The target is the toxin ParE1/3/4 from Hyphomicrobiales.

Target sequence: MPVKIVWTQAARSGLKKIYKDIAREQPLAADRYAARLRGKILLLVDQPRLGQRHEDISPAARMLVEAPYVVLYETQPNTDDGPIDVIEIVHVVDGRRDLRALY

Starting antibody Fv, with the heavy chain (HC) and light chain (LC) each numbered sequentially: VH: QVQLVQSGAEVKKPGASVKVSCKASGYISTLIDINWVRQATGQGLEWMGWMALFNGDTGYAQKFQGRVTMTRNTSISTAYMELSSLRSEDTAVYYCARLRPSASKYISDGSYVWGQGTTVTVSS VL: QSVLTQPPSVSAAPGQKVTISCSGSSSNIGDFDVYWYQQLPGTAPKLLIYSDSYRASGIPDRFSGSKSGTSATLGITGLQTGDEADYYCGTEDDSSDDSVVFGGGTKLTVL

Structure prediction before any mutation:
């Protein structure tokens, strides 16, 4: 079975907020950032463990960075090797603003 | 073995506010979203909104926009839902829950948890 | 006035089978995964089916789900008296900014 990517409400909302915040001043930049984030997420189809583990955030958390933005996701099963069935995109956030409370 | 444990029943007068807590006991990912759903006696489920434990982001159902506030305290793994300007039609059981299941067939028991419910009665 | 339409009640004898329909639109069932919840009297809802047709952990295979177009169906075979409950379908709806919508619920009676 191919890897399925699913998005939480928070992740979709986060991407929309990032897009809208950039687009107010720089619509072409907003398009480029959204395309880069989506493109990086699509790499997970072939490389589901591409994001480094961040157990400081959550034991299952993995992180992809497209600075200053961050994609937090989990794999199912949560393993270090072997096949992956599902990738769940749980948050898409501005790392400077939304991660400061954790660090 | 994750549980969402909610605060106890509340009796309120019209015009007051109520704040219901929802504490995660056991291990739960801080990356989950907590949804709030209410159910009046003999009625169906009504979605109120979601809140991300991670950063406090929210999305509220249009019906409750302006009357509901969802917050959290990450140090004690607790989410809150506050509903203001209470009316008799707000009498219901209020649930916190993780509603959005993963698509994986290898889903752990902790992925689809509902709190036990909190009865809120609004009466004059 | 639920966004998703379910029959208010269904009934059948023990050992029989029933189906419970859930009708929506292209903005919800047509675009998003469907879940089914069982609510036993006096309890919180419990997940039965996710992603249209997958059973949650611990749910026996006599429960099944399917989706066609903008409609979803929960099937229950080998009915038991313990199956008496309210059953809800749920999904997302993109006509209202990533909201969650539920059916009105179906009361199953096992006679």
């Amino acid at each position: 079975m191919p890897v399925k990517i699913v998005w939480t409400q928070a992740a979709r909302s986060g991407l929309k907020k990032i897009y809208k915040d950039i687009a107010r001043e720089q619509p072409l930049a907003a398009d480029r950032y959204a395309a880069r984030l989506r493109g990086k997420i699509l790499l997970l189809v072939d490389q589901p463990r591409l994001g480094q583990r961040h157990e400081d955030i959550s034991p299952a958390a993995r992180m992809l960075v497209e600075a200053p933005y961050v994609v937090l996701y989990e794999t199912q099963p949560n393993t270090d090797d072997g096949p992956i069935d599902v990738i769940e995109i749980v948050h898409v956030v501005d790392g400077r603003r939304d991660l400061r409370a954790l660090y | 073995q994750v549980q969402l444990v909610q605060s106890g029943a509340e009796v309120k007068k019209p015009g007051a506010s109520v704040k219901v807590s929802c504490k995660a006991s056991g291990y739960i990912s801080t990356l989950i979203d907590i949804n709030w759903v209410r159910q009046a006696t003999g009625q169906g489920l009504e979605w109120m909104g979601w809140m991300a434990l991670f950063n406090g982001d929210t999305g509220y159902a249009q019906k409750f926009q302006g009357r509901v506030t969802m917050t959290r305290n990450t140090s004690i793994s607790t989410a809150y839902m506050e509903l203001s300007s209470l009316r008799s039609e707000d009498t219901a059981v209020y649930y916190c829950a993780r509603l959005r299941p993963s698509a994986s067939k290898y889903i752990s028991d902790g992925s689809y948890v509902w709190g036990q419910g909190t009865t809120v009665t609004v009466s004059s | 006035q639920s966004v998703l339409t379910q029959p208010p009640s269904v009934s059948a004898a023990p050992g029989q089978k029933v189906t419970i329909s859930c009708s929506g639109s292209s903005s919800n069932i047509g675009d998003f995964d469907v879940y089914w919840y069982q609510q036993l009297p006096g309890t919180a809802p419990k997940l039965l089916i996710y992603s249209d047709s997958y059973r949650a952990s611990g749910i026996p295979d006599r429960f099944s789900g399917s989706k066609s177009g903008t409609s979803a169906t929960l099937g229950i075979t080998g009915l038991q008296t313990g199956d008496e409950a309210d059953y809800y379908c749920g999904t997302e709806d993109d006509s209202s900014d990533d909201s969650v919508v539920f059916g009105g619920g179906t009361k199953l009676t096992v006679l």

All structures and binding changes described here are computational predictions, and none has been confirmed by measurement.

## Variant 1: HC Asn55→Val

The model says HC Asn55→Val weakens the interface with the target. In CDR-H2, the asparagine lightly brushes target Val93 and Asp98. Valine removes a polar amide from beside an acidic residue, but the variant has no reliable pose, so the cause is uncertain. The starting design remains the incumbent.

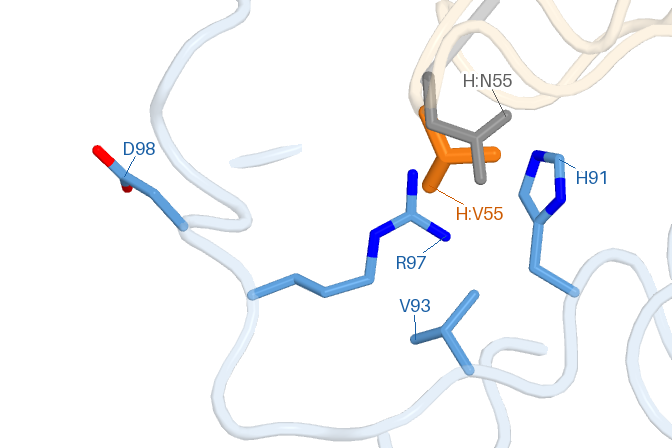
HC Asn55→Val, with the old side chain in gray, the new one in orange, and target His91, Val93, Arg97 and Asp98 in blue. In every panel, a dashed line is a polar contact in that particular model; the text counts only contacts that most of the models share.

## Variant 2: HC Ile28→Thr

Relative to the incumbent, HC Ile28→Thr makes the predicted interaction stronger. This CDR-H1 isoleucine has no stable target contact, and threonine only grazes target Pro59. Elsewhere, HC Phe54 loses its packing on target Leu102, and HC Arg100 its hydrogen bond to the backbone of target Trp7. The contacts do not explain the gain. The substitution is carried forward.

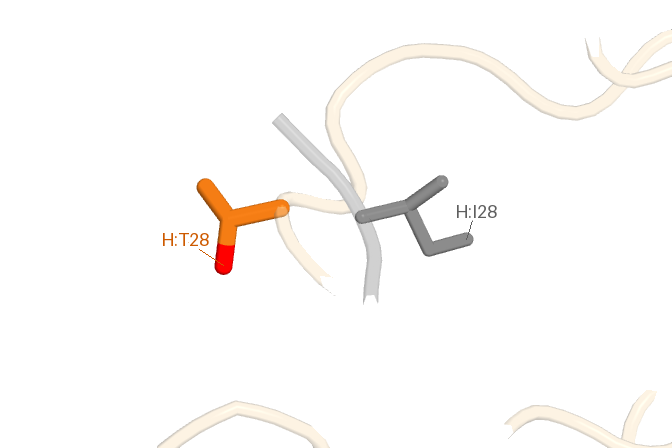
HC Ile28→Thr, with no target residue near enough to be drawn.

## Variant 3: HC Ser29→His

HC Ser29→His appears neutral for predicted binding. The CDR-H1 serine hydrogen-bonds to target Ser58, whereas histidine rests against Ser58 and Pro59, and neighboring HC Thr30 loses its hydrogen bond to the backbone of target Ile57. Added packing may roughly offset the lost polar contacts. Serine stays.

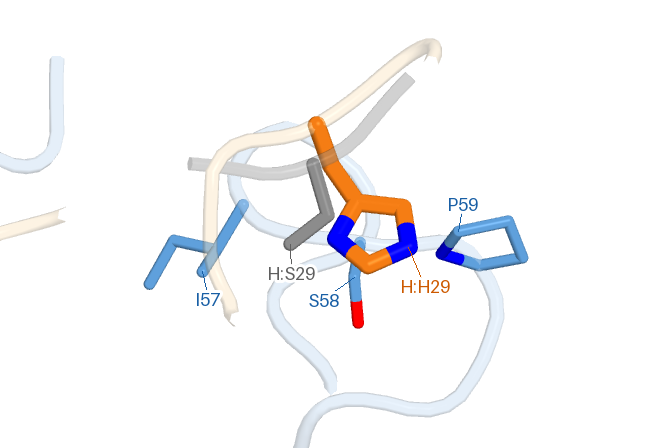
HC Ser29→His near target Ile57, Ser58 and Pro59, with the old binder laid onto the new pose.

## Variant 4: HC Asp33→Asn

Under HC Asp33→Asn, the computed affinity moves upward. The CDR-H1 aspartate skims target Ala10, and asparagine extends that light contact to Thr8 and Gln9. HC Arg100 no longer sits by the like-charged target Arg12 and forms salt bridges with target Glu74 and Glu88, while LC Asp98 loses its bridge to target Lys16. Removing a negative charge with little change in shape may suit the local electrostatics. This variant becomes the incumbent.

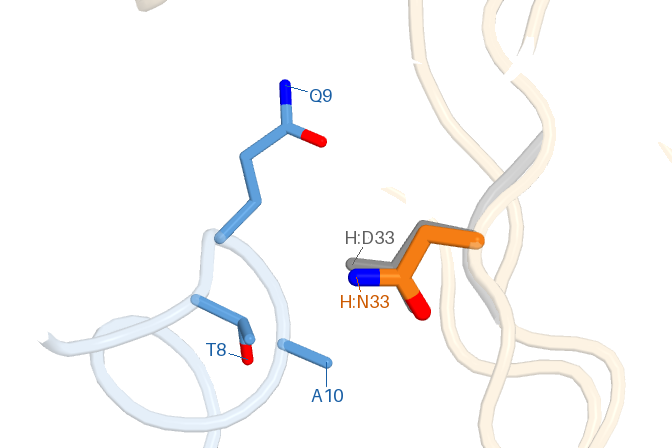
HC Asp33→Asn beside target Thr8, Gln9 and Ala10.

## Variant 5: HC Trp50→Ile

The prediction for HC Trp50→Ile is that binding is sharply down. The CDR-H2 tryptophan lies across Gln9, Ala10 and Ser13 at the start of a target helix, while isoleucine reaches only Gln9. Charged contacts also rearrange, with HC Arg100 losing its salt bridges. A smaller, branched side chain probably cannot cover the helix as the broad indole does. The incumbent stands.

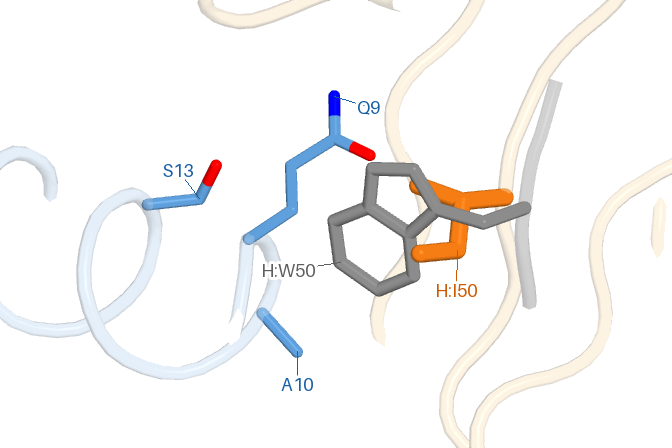
HC Trp50→Ile with target Gln9, Ala10 and Ser13.

## Variant 6: HC Leu31→Ile

According to the model, HC Leu31→Ile weakens the interface. Leucine in CDR-H1 sits against target Ser58 and Val90, and isoleucine also meets Glu74 and His91. HC Arg100 loses its bridges to target Glu74 and Glu88. Touching more residues need not mean fitting better, and branching nearer the backbone may disturb how the loop seats. Leucine is retained.

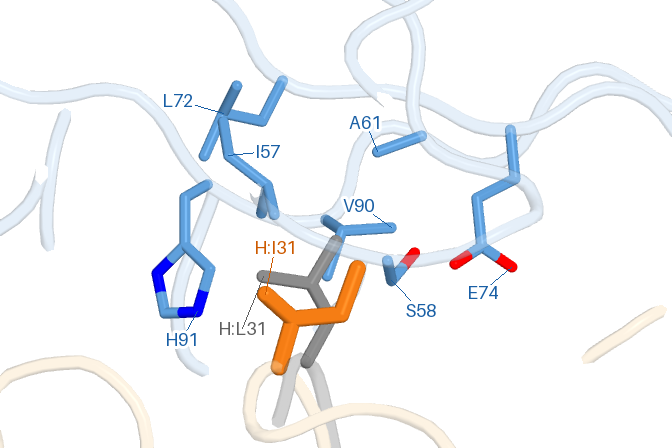
HC Leu31→Ile among target residues including Ser58, Glu74, Val90 and His91.

## Variant 7: HC Phe54→Tyr and HC Asp57→Ser

Compared with the incumbent, HC Phe54→Tyr with HC Asp57→Ser makes the predicted interaction much weaker. In the incumbent's CDR-H2, the phenylalanine nestles against target Leu72 and His91, and the aspartate pairs with target Lys17. Burying a hydroxyl or losing the salt bridge could each be costly, but the variant yields no dependable pose and neither substitution is isolated. Both are dropped.

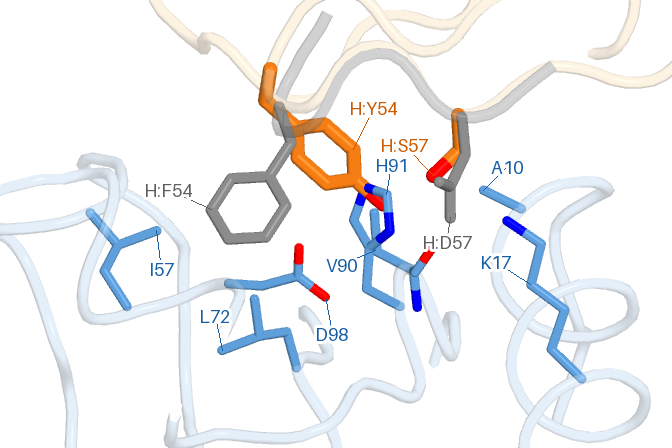
HC Phe54→Tyr and HC Asp57→Ser laid onto the earlier design's pose, near target Lys17, Leu72 and His91.

## Variant 8: HC Ala103→Ser

In the calculations, HC Ala103→Ser appears to be neutral for binding. The CDR-H3 alanine contacts target Lys4, and serine keeps that contact while adding a hydrogen bond. LC Asp98 also gains salt bridges with target Arg12 and Lys16. These polar contacts may only repay the cost of displacing water. The incumbent keeps alanine.

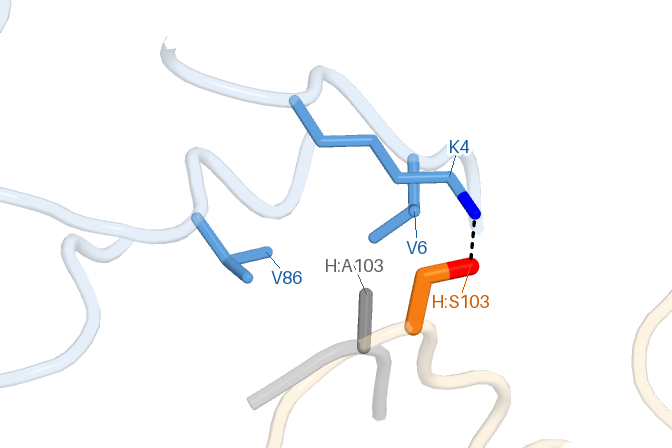
HC Ala103→Ser with target Lys4, Val6 and Val86.

## Variant 9: HC Ala52→Thr and HC Asn55→Tyr

With HC Ala52→Thr and HC Asn55→Tyr, the expected affinity moves steeply downward. The alanine just reaches target Ala10 and His91, and the asparagine leans on target Asp98. Both substitutions add bulk to CDR-H2, so crowding is plausible, although there is no trustworthy pose to show it or to assign blame. Neither is kept.

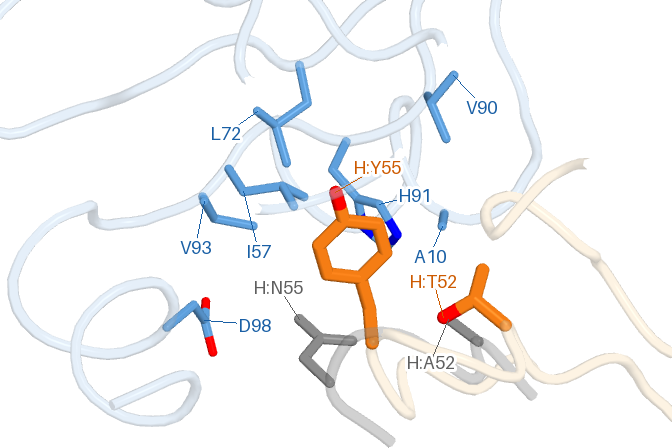
HC Ala52→Thr and HC Asn55→Tyr laid onto the earlier design's pose, near target Ala10, His91 and Asp98.

## Variant 10: HC Arg100→Tyr

The call for HC Arg100→Tyr is that predicted binding is flat. The CDR-H3 arginine bridges to target Glu74 and Glu88, whereas tyrosine only grazes target Gln9. HC Ser102 picks up a hydrogen bond and packing with target Glu88, and HC Ala103 leaves target Lys4. Either the loop compensates or the salt bridges contribute less than they seem to. Arginine stays.

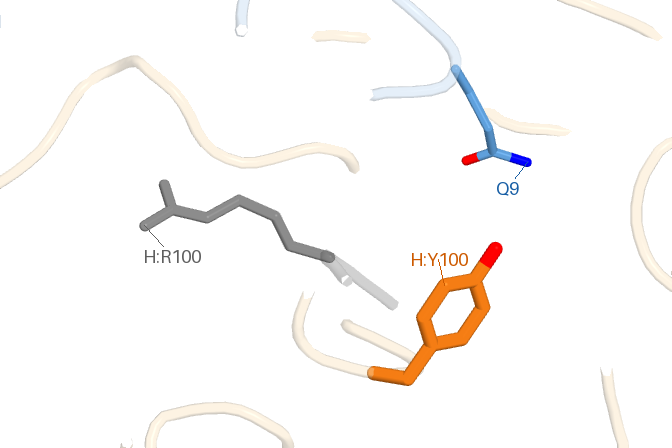
HC Arg100→Tyr near target Gln9, with the old binder laid onto the new pose.

## Variant 11: HC Asn35→Tyr

The model has HC Asn35→Tyr weakening the interface. The CDR-H1 asparagine hydrogen-bonds to target Gln9, and tyrosine both bonds to it and presses against it. The contacts do not account for the decline, though the ring may be hard to accommodate within the antibody. The incumbent is unchanged.

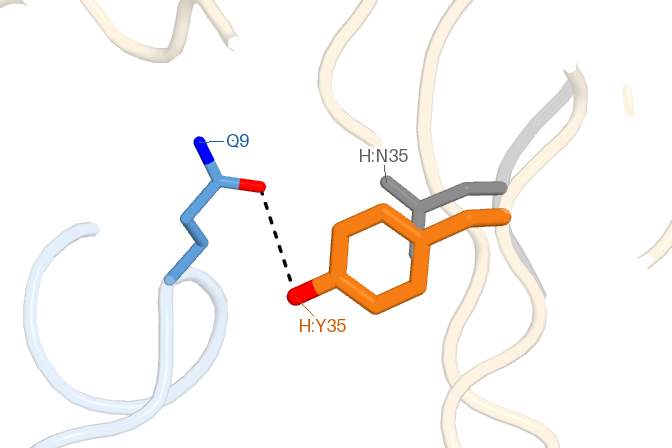
HC Asn35→Tyr beside target Gln9.

## Variant 12: HC Asn55→Asp and HC Tyr106→Thr

Against the incumbent, HC Asn55→Asp with HC Tyr106→Thr makes the modelled interaction weaker. HC residue 55 trades contact with target Asp98 for Leu102, possibly because the carboxylates repel. In CDR-H3, threonine gives up the tyrosine's faint contact with target Gln76 and Asp85. Either substitution could be responsible, and neither is carried forward.

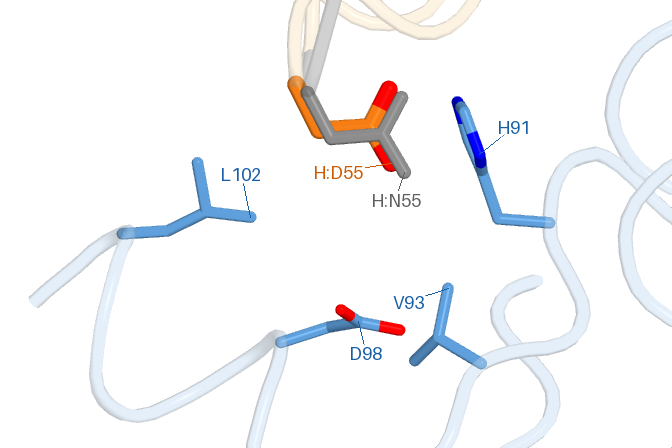
HC Asn55→Asp with target His91, Val93, Asp98 and Leu102.

## Variant 13: HC Trp50→Asn

HC Trp50→Asn appears to compromise predicted binding severely. Asparagine hydrogen-bonds to target Gln9 but surrenders the packing across Gln9, Ala10 and Ser13. CDR-H3 contacts with target Glu74 and Lys4 are lost too. Since hydrophobic isoleucine also fares badly here, the size and flat face of the indole are probably what matter. Tryptophan remains.

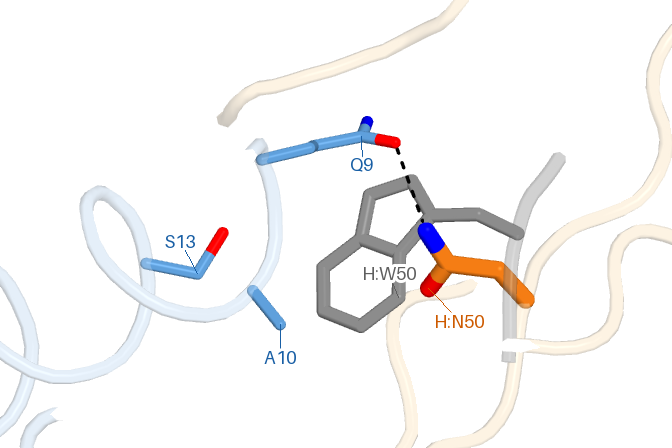
HC Trp50→Asn with target Gln9, Ala10 and Ser13.

## Variant 14: HC Asn55→Thr and HC Ser104→Asp

Under HC Asn55→Thr and HC Ser104→Asp, the computed affinity falls a long way. Threonine contacts target His91 and Leu102 instead of Asp98. The CDR-H3 serine fits against target Gln76 and Val86, while aspartate scarcely reaches Val86. Negative charge may be unwelcome near target Asp85 and Glu88, but the effects of the two substitutions cannot be separated. The incumbent holds.

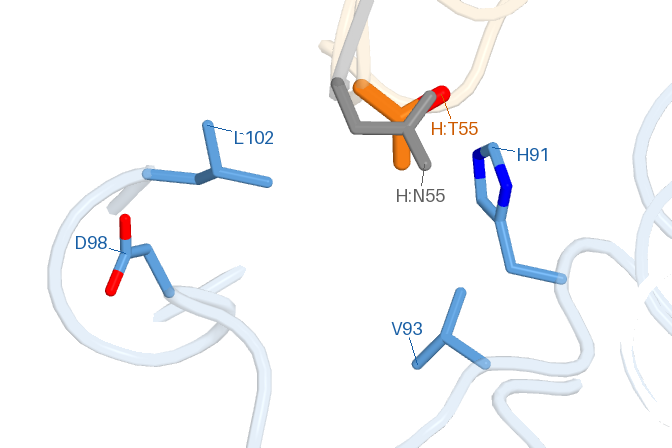
HC Asn55→Thr with target His91, Val93, Asp98 and Leu102.

## Variant 15: HC Thr30→Lys

For HC Thr30→Lys, the prediction is that binding is up. The CDR-H1 threonine only brushes target Ile57. Lysine lies against Ile57, makes a backbone-to-backbone hydrogen bond with it, and hydrogen-bonds to the backbone of target Asp56. HC Thr28 and HC Leu31 gain packing, although HC Ser29 loses its bond to target Ser58. A long aliphatic stem with a donor at its tip seems to suit this target loop. This variant is the new incumbent.

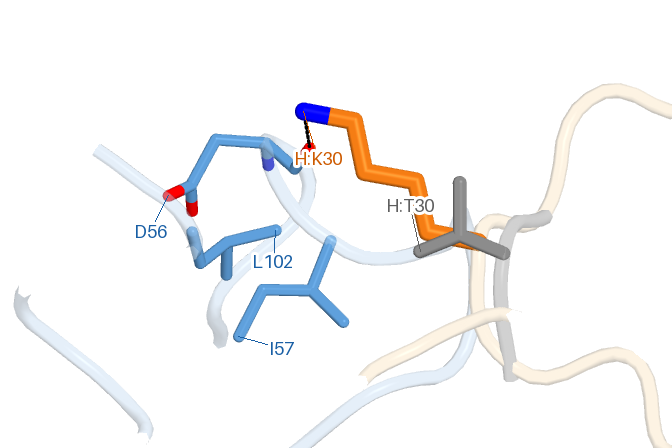
HC Thr30→Lys with target Asp56, Ile57 and Leu102.

## Variant 16: HC Leu99→Ile and LC Glu92→Phe

The model says HC Leu99→Ile together with LC Glu92→Phe strengthens the interface. Neither side chain at HC position 99, in CDR-H3, holds a target contact. In CDR-L3, phenylalanine exchanges a salt bridge with target Arg12 for packing against target Gln9. HC Asn55 gains a hydrogen bond to target Asp98 and HC Pro101 settles onto target Trp7 and Glu88, while later CDR-H3 residues lose some contacts. Aromatic packing, a reshaped loop or both could explain the gain. Both substitutions are kept.

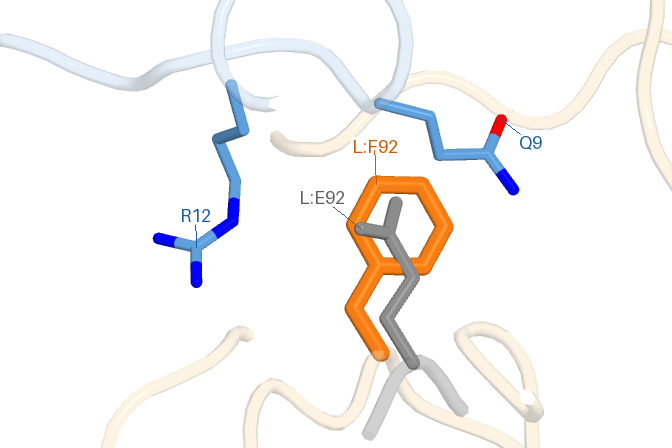
LC Glu92→Phe with target Gln9 and Arg12.

## The resulting design

The best design overall carries HC Ile28→Thr, HC Thr30→Lys, HC Asp33→Asn, HC Leu99→Ile and LC Glu92→Phe. It is predicted to bind far better than the start, and its interface is modelled with confidence.

Final sequence: VH: QVQLVQSGAEVKKPGASVKVSCKASGYTSKLININWVRQATGQGLEWMGWMALFNGDTGYAQKFQGRVTMTRNTSISTAYMELSSLRSEDTAVYYCARIRPSASKYISDGSYVWGQGTTVTVSS VL: QSVLTQPPSVSAAPGQKVTISCSGSSSNIGDFDVYWYQQLPGTAPKLLIYSDSYRASGIPDRFSGSKSGTSATLGITGLQTGDEADYYCGTFDDSSDDSVVFGGGTKLTVL

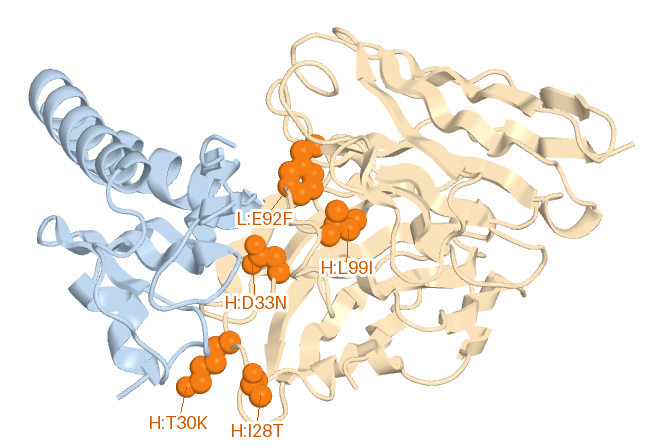
The whole final complex, with the target pale blue, the binder pale orange and the side chains that differ from the start as orange spheres.

## What the predictions favor

At the target helix beginning at Gln9, the predictions favor broad aromatic cover, most clearly from HC Trp50. Around it they prefer neutral asparagine to aspartate at HC position 33, and compact asparagine to tyrosine at HC position 35. LC Phe92 also contacts target Gln9, though its benefit is seen only alongside HC Ile99.

Along the target loop from Asp56 to Pro59, they favor HC Thr28, a long hydrogen-bond donor in HC Lys30, and the particular shape of HC Leu31. In CDR-H2, HC Phe54 covers a largely hydrophobic patch around target Leu72, HC Asn55 offers an amide to target Asp98, and HC Asp57 pairs with target Lys17. Every variant that alters these CDR-H2 residues ranks lower, although only HC Asn55→Val is tested alone. HC positions 29, 100 and 103 each tolerate the one alternative tried.

The predictions argue against shrinking HC Trp50, replacing HC Asn55, moving the branch point of HC Leu31 or placing a large ring at HC position 35. Paired variants also cast doubt on extra bulk at HC position 52 and an acid at HC position 104. An added hydrogen bond or salt bridge is not in itself a sign of better predicted binding.